# Side-chain requirements of a nanobody interface with a streptococcal DUF3850 protein

The binding site on the DUF3850 domain-containing protein from Streptococcus posed a problem of mixed chemistry. Acidic and basic side chains lay among small nonpolar patches, across helices, strands and loops. A binder had to cover the nonpolar surface while leaving the charged groups either paired or open to water.

Target sequence: MKKHDLKCHPQYFEAIKNGLKTFECRYNDRGFQVGDQLILREYDSQLGYSGRVLTKTVTYILSDFIGLTDNFVILSLDENSRK

Starting nanobody (VHH) sequence: QVQLQESGGGLVQAGGSLRLSCAASGNTSTIYYTGWYRQAPGKERELVASIYSDGERVYADSVKGRFTISRDNAKNTVYLQMNSLKPEDTAVYYCAALSLYRDYARNPYIYLGAYWGQGTQVTVSS

Predicted starting complex, target first:
Amino acid sequence: MKKHDLKCHPQYFEAIKNGLKTFECRYNDRGFQVGDQLILREYDSQLGYSGRVLTKTVTYILSDFIGLTDNFVILSLDENSRK
Amino acid sequence: QVQLQESGGGLVQAGGSLRLSCAASGNTSTIYYTGWYRQAPGKERELVASIYSDGERVYADSVKGRFTISRDNAKNTVYLQMNSLKPEDTAVYYCAALSLYRDYARNPYIYLGAYWGQGTQVTVSS
């Protein structure tokens, strides 16, 4: 189980935090696997890091799908199911 | 479309207190995040404290227990109360804000912009 530290822009960070966006689309340069954790750090190109962080667990990976650019994956996230 | 005006900086002896103010004007209802950042000579700018529209607050480890961020919505002003000041707190302090718009018809957040104040000098003498 690996932890991946990723920048997440504010509009997506807020959508994930509120349960509206339950996935990430990323270039798979990290070798993502089910069970890995994403440490999503809220980041703005002008302000830098805001200090907020979300930790999510990868629950499913869509890869090698005809509609995705090669080496991009869609990662399903634990959308805070332990409400 | 948001303007930020800082005030409250100055010279203070170690152990002293200052309160910084960041008054926002313009389209303030879209402000999602307001943060205080600081930059000392020869150092990179760093986050000090931030406050979100829902009241969530974040602090840098170096200021926890000494600094408090707060907001007065009636005045559109965010404050940074700085207590137990140390010489290493000497820096230019910047207020910054980030605005988002939520499009409920499409259910996405839309990035509107990020805004900086002009900076206010805080100098803590030993």
């Amino acid at each position: 189980m690996k932890k991946h530290d990723l920048k997440c822009h504010p509009q997506y960070f807020e959508a994930i935090k509120n349960g509206l966006k339950t996935f990430e689309c990323r270039y798979n340069d990290r070798g993502f696997q089910v069970g890995d954790q994403l440490i999503l750090r809220e980041y703005d190109s002008q302000l830098g890091y805001s200090g907020r962080v979300l930790t999510k667990t990868v629950t499913y990976i869509l890869s090698d799908f005809i509609g995705l650019t090669d080496n991009f994956v869609i990662l399903s996230l634990d959308e805070n199911s332990r409400k | 479309q948001v303007q930020l005006q800082e005030s409250g900086g100055g010279l203070v002896q170690a152990g002293g207190s200052l309160r910084l103010s960041c008054a926002a004007s313009g389209n303030t209802s879209t402000i999602y995040y307001t943060g205080w950042y600081r930059q000392a000579p020869g150092k990179e700018r760093e986050l000090v404290a931030s406050i979100y529209s829902d009241g969530e607050r974040v602090y840098a480890d170096s200021v926890k227990g000494r600094f408090t961020i707060s907001r007065d919505n009636a005045k559109n002003t965010v404050y940074l109360q700085m207590n137990s000041l140390k010489p290493e707190d000497t820096a230019v302090y910047y207020c910054a804000a980030l605005s988002l718009y939520r499009d409920y018809a499409r259910n996405p957040y839309i990035y509107l912009g990020a805004y900086w104040g002009q900076g206010t000098q805080v100098t803590v003498s030993s």

Residues were numbered sequentially along each chain, without an antibody numbering scheme. All structures and reported effects on binding came from computation, and none from experiment.

In the starting model, the binder's CDR1 and CDR2 met the target around Glu14, Glu42, Ser50 and Arg52. CDR3 stretched from the target's Pro10–Asn18 helix to its Asp44 and Leu47, while framework residues Tyr37 and Trp116 contacted target Tyr49 and Leu47, respectively. Each step applied one or two substitutions to the baseline, the best design up to that point.

## The CDR loops across the helix and strands

Step 1 combined Y52F in CDR2 with L100N in CDR3, and was predicted to enhance engagement with the target. The binder's Tyr52 had hydrogen-bonded to target Glu42, Ser50 and Arg52. Phenylalanine, lacking the hydroxyl, simply rested against Ser50 and Arg52, and the binder's Tyr32 picked up a hydrogen bond to Glu42. Asn100 made no steady contact, whereas leucine had lain against target Pro10 and Gln11. The direct contacts lost did not explain the gain, and neither substitution could be credited alone. Both were carried into the new baseline.

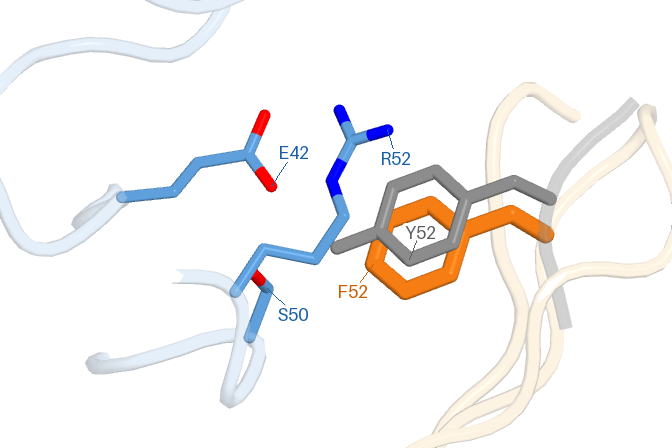
Y52F beside target Glu42, Ser50 and Arg52, with the old side chain in gray, the new one in orange and target residues in blue. Each close-up shows one of several predicted models, with close polar atoms joined by dashes; the description keeps to bonds found in a majority of the models.

Step 2 paired Y33K in CDR1 with Y109I in CDR3, and the prediction was much worse. In the baseline, Tyr33 leaned on target Ser50, while Tyr109 covered target Glu14 and hydrogen-bonded to Asn18. The variant could not be placed on the target with confidence, so the effect of removing either ring could not be traced. The baseline was retained.

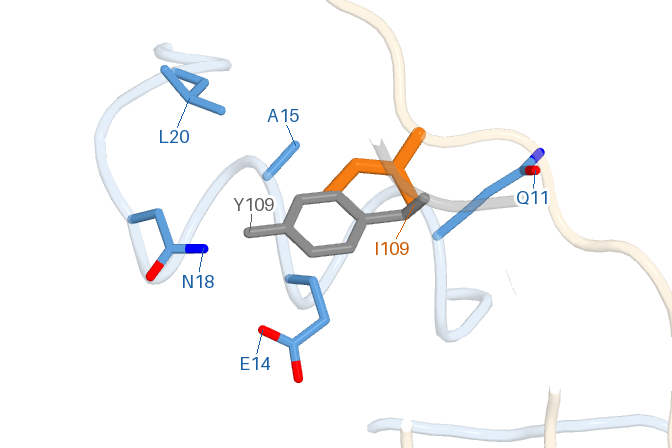
Y109I with target Gln11, Glu14, Ala15, Asn18 and Leu20.

In step 3, D54S in CDR2 with A114L in CDR3 weakened predicted binding and was discarded. Asp54 had only grazed target Lys17, and serine held no lasting contact. Leu114 touched the same target residues as alanine, Gln46 and Leu47, so its bulk reached no new partner. The binder's Tyr32 also lost its hydrogen bonds to target Glu14, Glu42 and Arg52, which suggested a shift extending beyond the substituted positions.

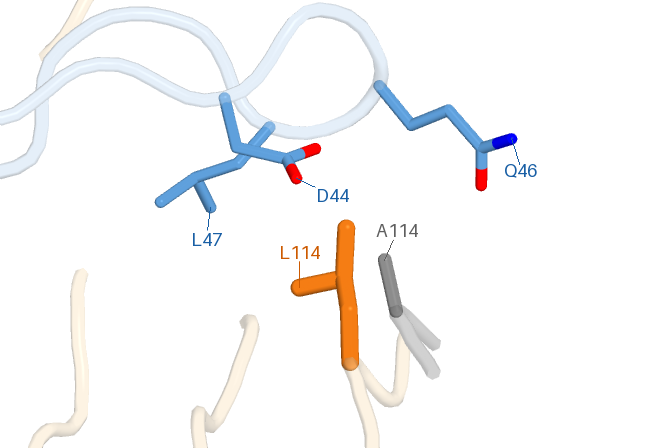
A114L with target Asp44, Gln46 and Leu47.

Step 4 introduced L98D and Y109F, both in CDR3, and was expected to impair engagement severely. Leu98 had sat against target Pro10, Asp44 and Leu47. Aspartate kept only the Leu47 packing and brought a negative charge close to Asp44, a plausible source of repulsion. Phe109 still lay against target Glu14 and Asn18 but could not hydrogen-bond to the latter. Either change may have contributed, and neither was kept.

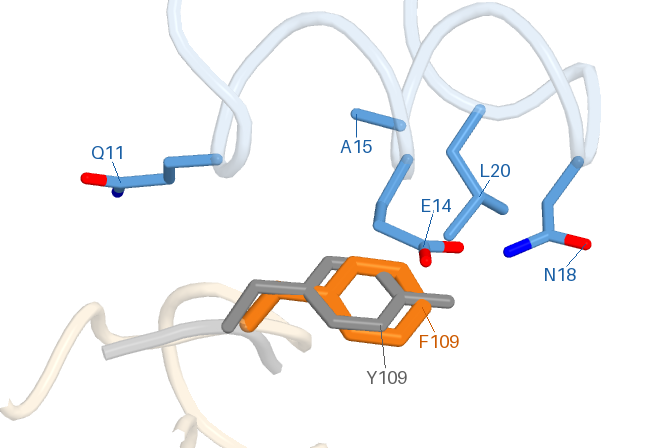
Y109F with target Gln11, Glu14, Ala15, Asn18 and Leu20.

For step 5, N107K with Y109R in CDR3, the predicted effect was essentially neutral. Asn107 had scarcely reached target Gln11, and lysine found no stable partner. Arg109 gave up the tyrosine's contacts with target Glu14 and Asn18, and instead bonded to Gln11 through its own backbone. A ring at position 109 therefore appeared dispensable, at least alongside Lys107. The baseline was unchanged.

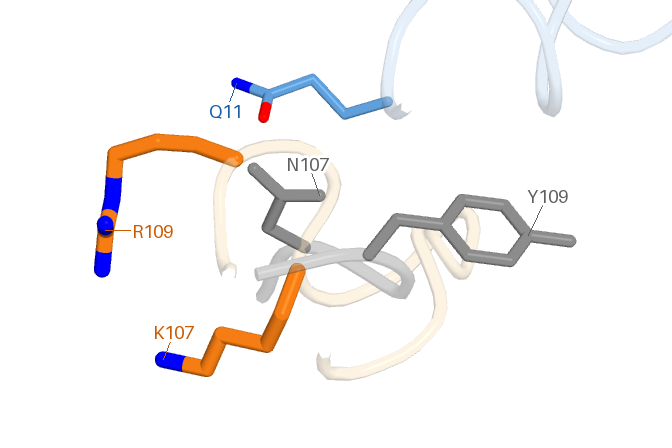
Y109R and N107K near target Gln11, with the old binder laid onto the new pose.

In step 6, F52Y in CDR2 with Y111R in CDR3 greatly weakened predicted binding. Tyr52 recovered its hydrogen bonds to target Glu42, Ser50 and Arg52. Arg111 made no steady contact, although Tyr111 had itself only brushed target Gln11 in the baseline. Packing of binder Tyr109 on target Glu14, and of binder Ala114 on target Leu47, disappeared. The restored hydrogen bonds evidently did not offset whatever the pair cost, and it was dropped.

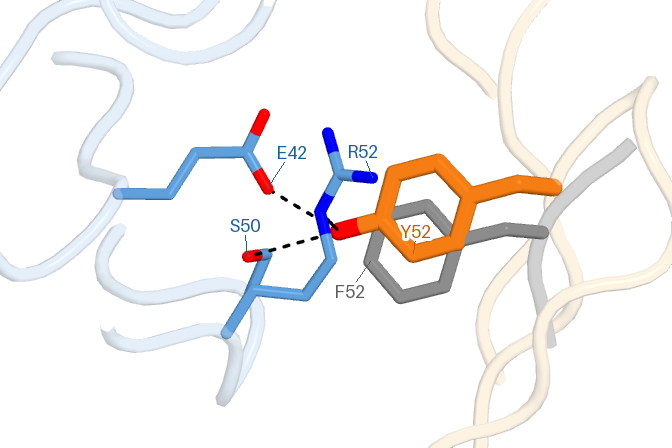
F52Y with target Glu42, Ser50 and Arg52.

## The surface around target Leu47 and its flanks

Step 7, Y33R in CDR1 with V58Y in CDR2, was likely to impair engagement according to the model. Arg33 kept the tyrosine's contact with target Ser50, reached Leu47 and formed a salt bridge with Asp44. Tyr58 lay on target Gly51, as valine had. However, the binder's Tyr37 and Trp116 lost their hydrogen bonds to the target backbone at Tyr49 and Gln46, and its Leu98 left target Pro10. The new charge pair may have come at the expense of the surrounding fit. The baseline stood.

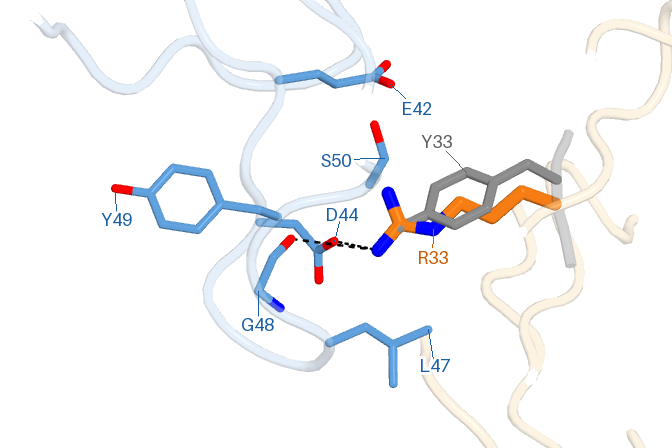
Y33R with target Glu42, Asp44, Leu47, Gly48, Tyr49 and Ser50.

Step 8 tested Y32W in CDR1 with L98W in CDR3, and the computed result was worse. Tyr32 had hydrogen-bonded to target Glu14, Glu42 and Arg52, whereas tryptophan retained only its packing on Pro10. Trp98 extended the leucine's footprint to target Glu42 and Ser50, while the binder's Phe52 lost contact with that serine. Broader coverage apparently did not compensate for lost polar bonds or possible crowding, and the pair was set aside.

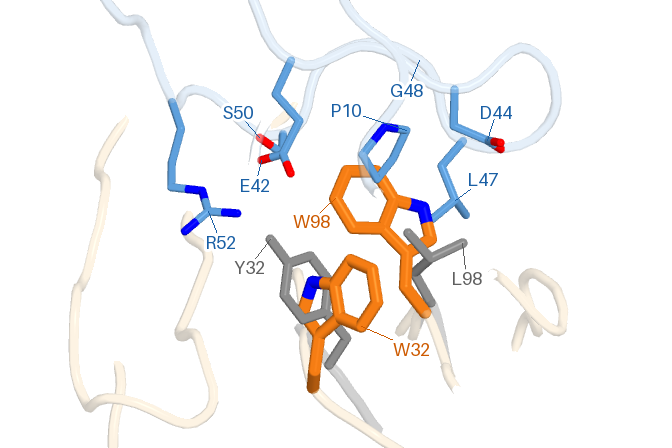
L98W and Y32W with target Pro10, Glu42, Asp44, Leu47, Gly48, Ser50 and Arg52.

In step 9, A96L alone, at the base of CDR3, sharply weakened predicted binding. The alanine methyl had rested directly against target Leu47, and the leucine variant yielded no reliable pose. The likeliest inference was that this spot had too little room for a larger side chain, even a nonpolar one. Ala96 was retained.

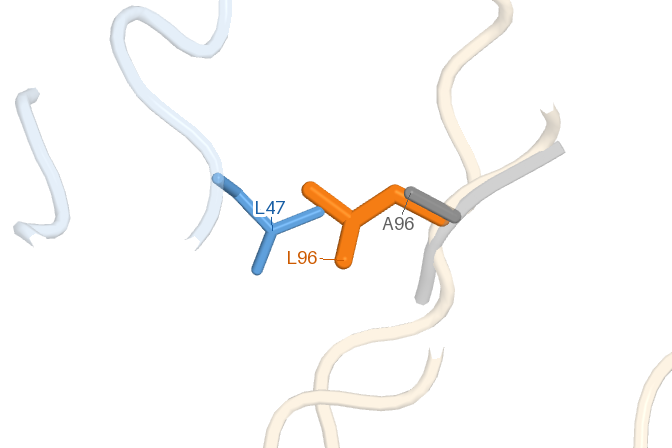
A96L near target Leu47, with the variant laid onto the earlier design's pose.

Step 10 made the single CDR1 substitution Y33Q, which was expected to impair engagement. Where the tyrosine had packed against target Ser50, glutamine only skimmed Ser50 and Leu47. The binder's own Leu47 also lost contact with target Ser50, and its Tyr32 no longer bonded to target Glu14 or Arg52. Together with the lysine and arginine variants, this suggested that a ring suited position 33 better than a flexible polar chain. Tyr33 stayed.

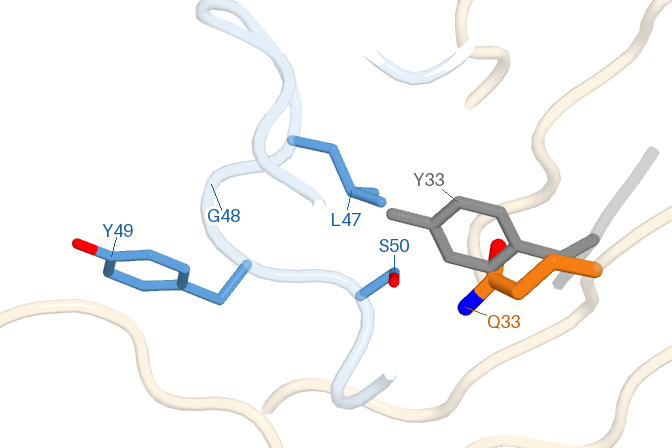
Y33Q with target Leu47, Gly48, Tyr49 and Ser50.

For step 11, L98I in CDR3, the prediction was worse. Isoleucine preserved the contacts with target Asp44 and Leu47 but not with Pro10. Because the two isomers share size and nonpolar character, the difference probably arose from shape, with isoleucine branching closer to the backbone. Leu98 was kept.

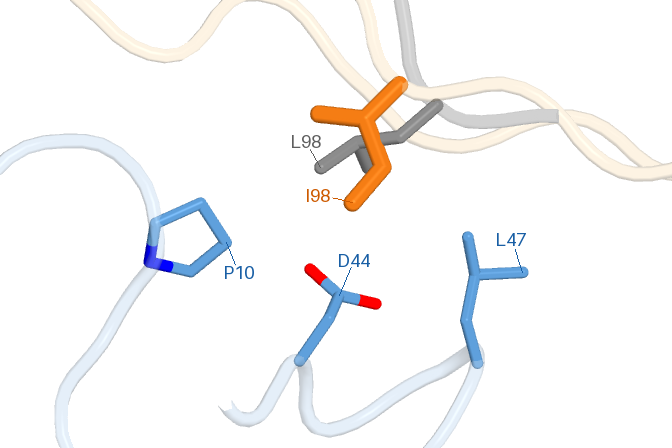
L98I with target Pro10, Asp44 and Leu47.

Step 12, V58N in CDR2 with Y111V in CDR3, had little effect on predicted binding. Asparagine took over the valine's contact with target Gly51. Val111 lay at the margin of target Pro10 and Gln11, much as tyrosine had at Gln11, and the binder's Trp116 lost its bond to the target's Gln46 backbone. Both positions seemed fairly tolerant in this background, but the baseline was not replaced.

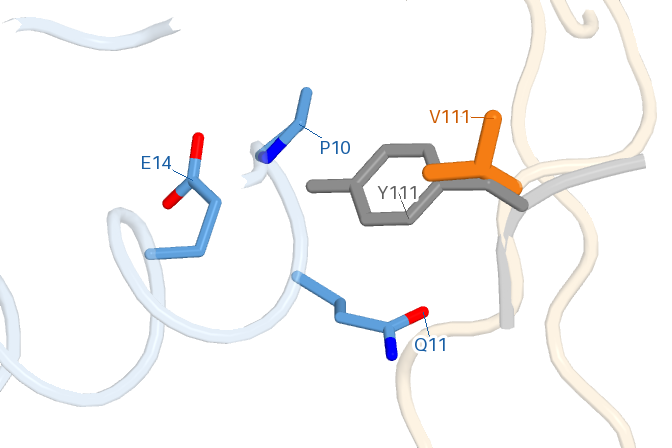
Y111V with target Pro10, Gln11 and Glu14.

## The charged edge around target Glu14 and Arg52

Step 13 combined Y32E in CDR1 with A114W in CDR3, and was predicted to impair engagement severely. In place of the tyrosine's hydrogen bonds, Glu32 formed a salt bridge with target Arg52 but also sat close to the like-charged Glu14. The binder's Glu56 lost its own salt bridge to Arg52. Trp114 hydrogen-bonded to target Gln46 but gave up the alanine's contact with target Leu47, from which binder Ala96 also separated. Repulsion and excess bulk were both plausible causes, and the pair was rejected.

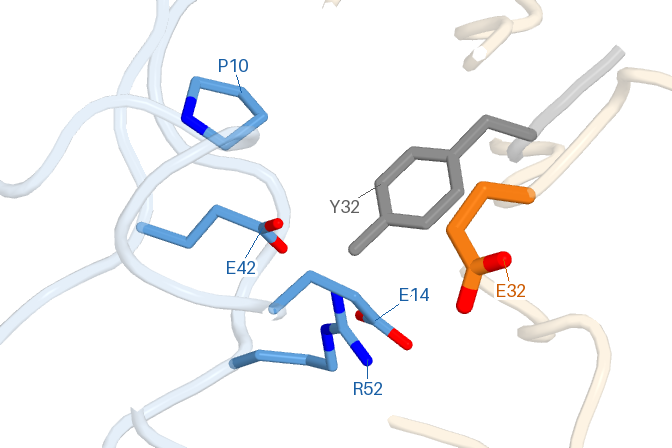
Y32E with target Pro10, Glu14, Glu42 and Arg52.

In step 14, Y33R in CDR1 with E56Y in CDR2, the modelled outcome was much worse. The substitutions removed the ring that lay on target Ser50 and the carboxylate that paired with target Arg52. No dependable pose emerged. Arg33 had allowed a pose in step 7, so losing the Glu56 charge may have added to the damage, although this was not tested separately. Neither substitution was kept.

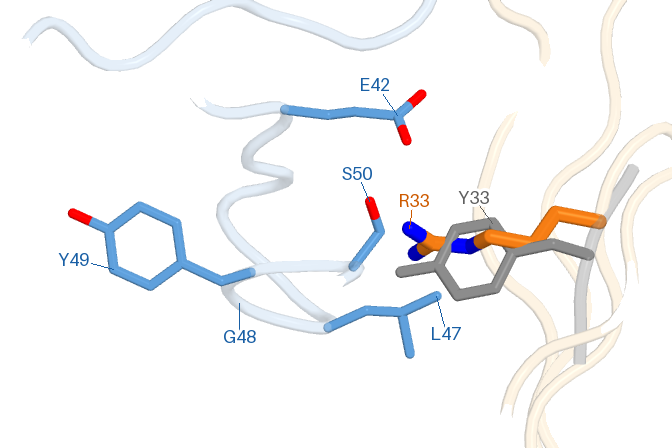
Y33R with target Glu42, Leu47, Gly48, Tyr49 and Ser50.

In step 15, F52I alone in CDR2 improved predicted binding. Isoleucine stayed against target Arg52 but gave up the ring's contact with Ser50. The binder's Tyr33 gained a hydrogen bond to the backbone of that serine, and its Tyr109 gained packing on target Ala15 and Asn18. The smaller side chain may have let neighboring residues settle more favorably. Binder Tyr32 lost its bonds to target Glu14 and Arg52, so their loss in earlier steps was not necessarily harmful in itself. This variant became the baseline.

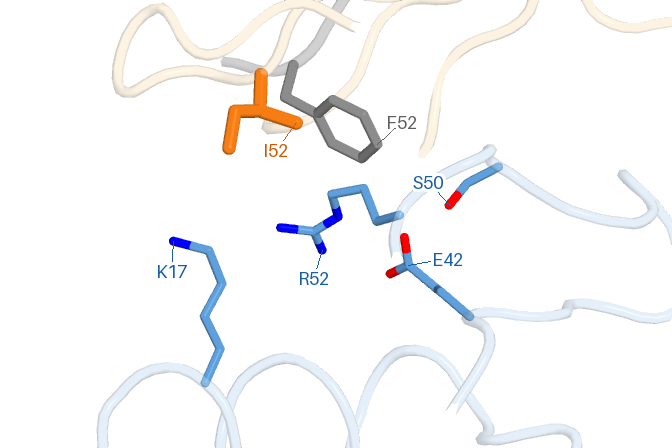
F52I with target Lys17, Glu42, Ser50 and Arg52.

Step 16 paired E56D in CDR2 with N100L in CDR3, and was expected to impair engagement. Glu56 now only just reached target Lys17, and the shorter aspartate had no steady partner. Leu100 packed on target Pro10, Gln11 and Glu14, where asparagine had merely grazed Glu14. Meanwhile, binder Tyr32, Tyr109 and Tyr111 lost packing on target Glu14, Asn18 and His9, respectively. Leucine may have disturbed their fit, but its role was not isolated. The baseline was retained.

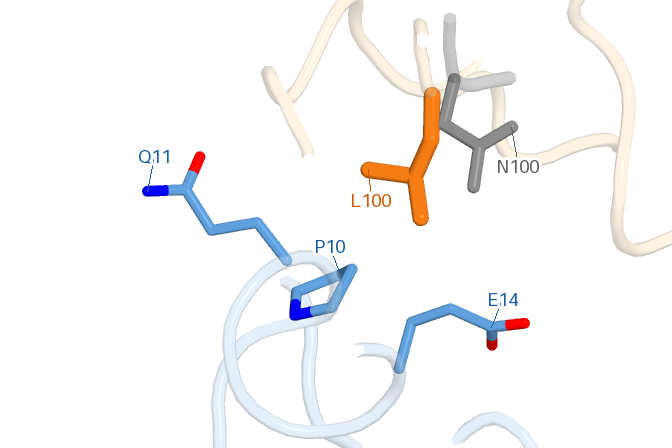
N100L with target Pro10, Gln11 and Glu14.

## The interface as a whole

The best design came from step 15 and differed from the start by Y52I and L100N. Its predicted binding was far better than that of the starting nanobody, and its interface was modelled with moderate confidence.

Final sequence: QVQLQESGGGLVQAGGSLRLSCAASGNTSTIYYTGWYRQAPGKERELVASIISDGERVYADSVKGRFTISRDNAKNTVYLQMNSLKPEDTAVYYCAALSNYRDYARNPYIYLGAYWGQGTQVTVSS

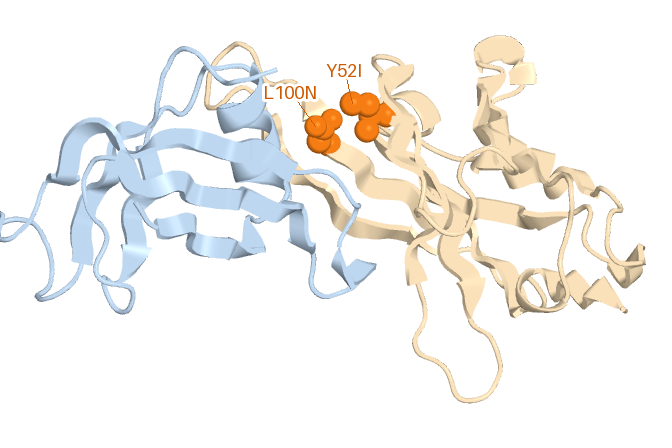
The final complex, with the target in pale blue, the binder in pale orange and side chains that differ from the start as orange spheres.

The predictions favored a close fit around target Leu47, with leucine at binder position 98, a small alanine at 96 and, less certainly, alanine at 114. Framework Tyr37 and Trp116, never varied, flanked this patch and bonded to the target backbone. Toward target Glu42, Ser50 and Arg52, the preferred arrangement was tyrosine at binder positions 32 and 33, with a compact nonpolar isoleucine at 52.

Along the target's helical side, binder Tyr109 and Tyr111 made broad contacts in the final model, although each had been replaceable in an earlier paired substitution. Designs with Asn100 outperformed their Leu100 counterparts, always alongside another change. The binder's Asp54, paired with target Lys17, and its Glu56 were tentatively worth keeping.

The predictions argued against bulk at binder position 96, isoleucine at 98, flexible polar chains at 33, and acidic side chains close to target Glu14 or Asp44. Added hydrogen bonds or salt bridges gave no net predicted gain when the surrounding contacts suffered.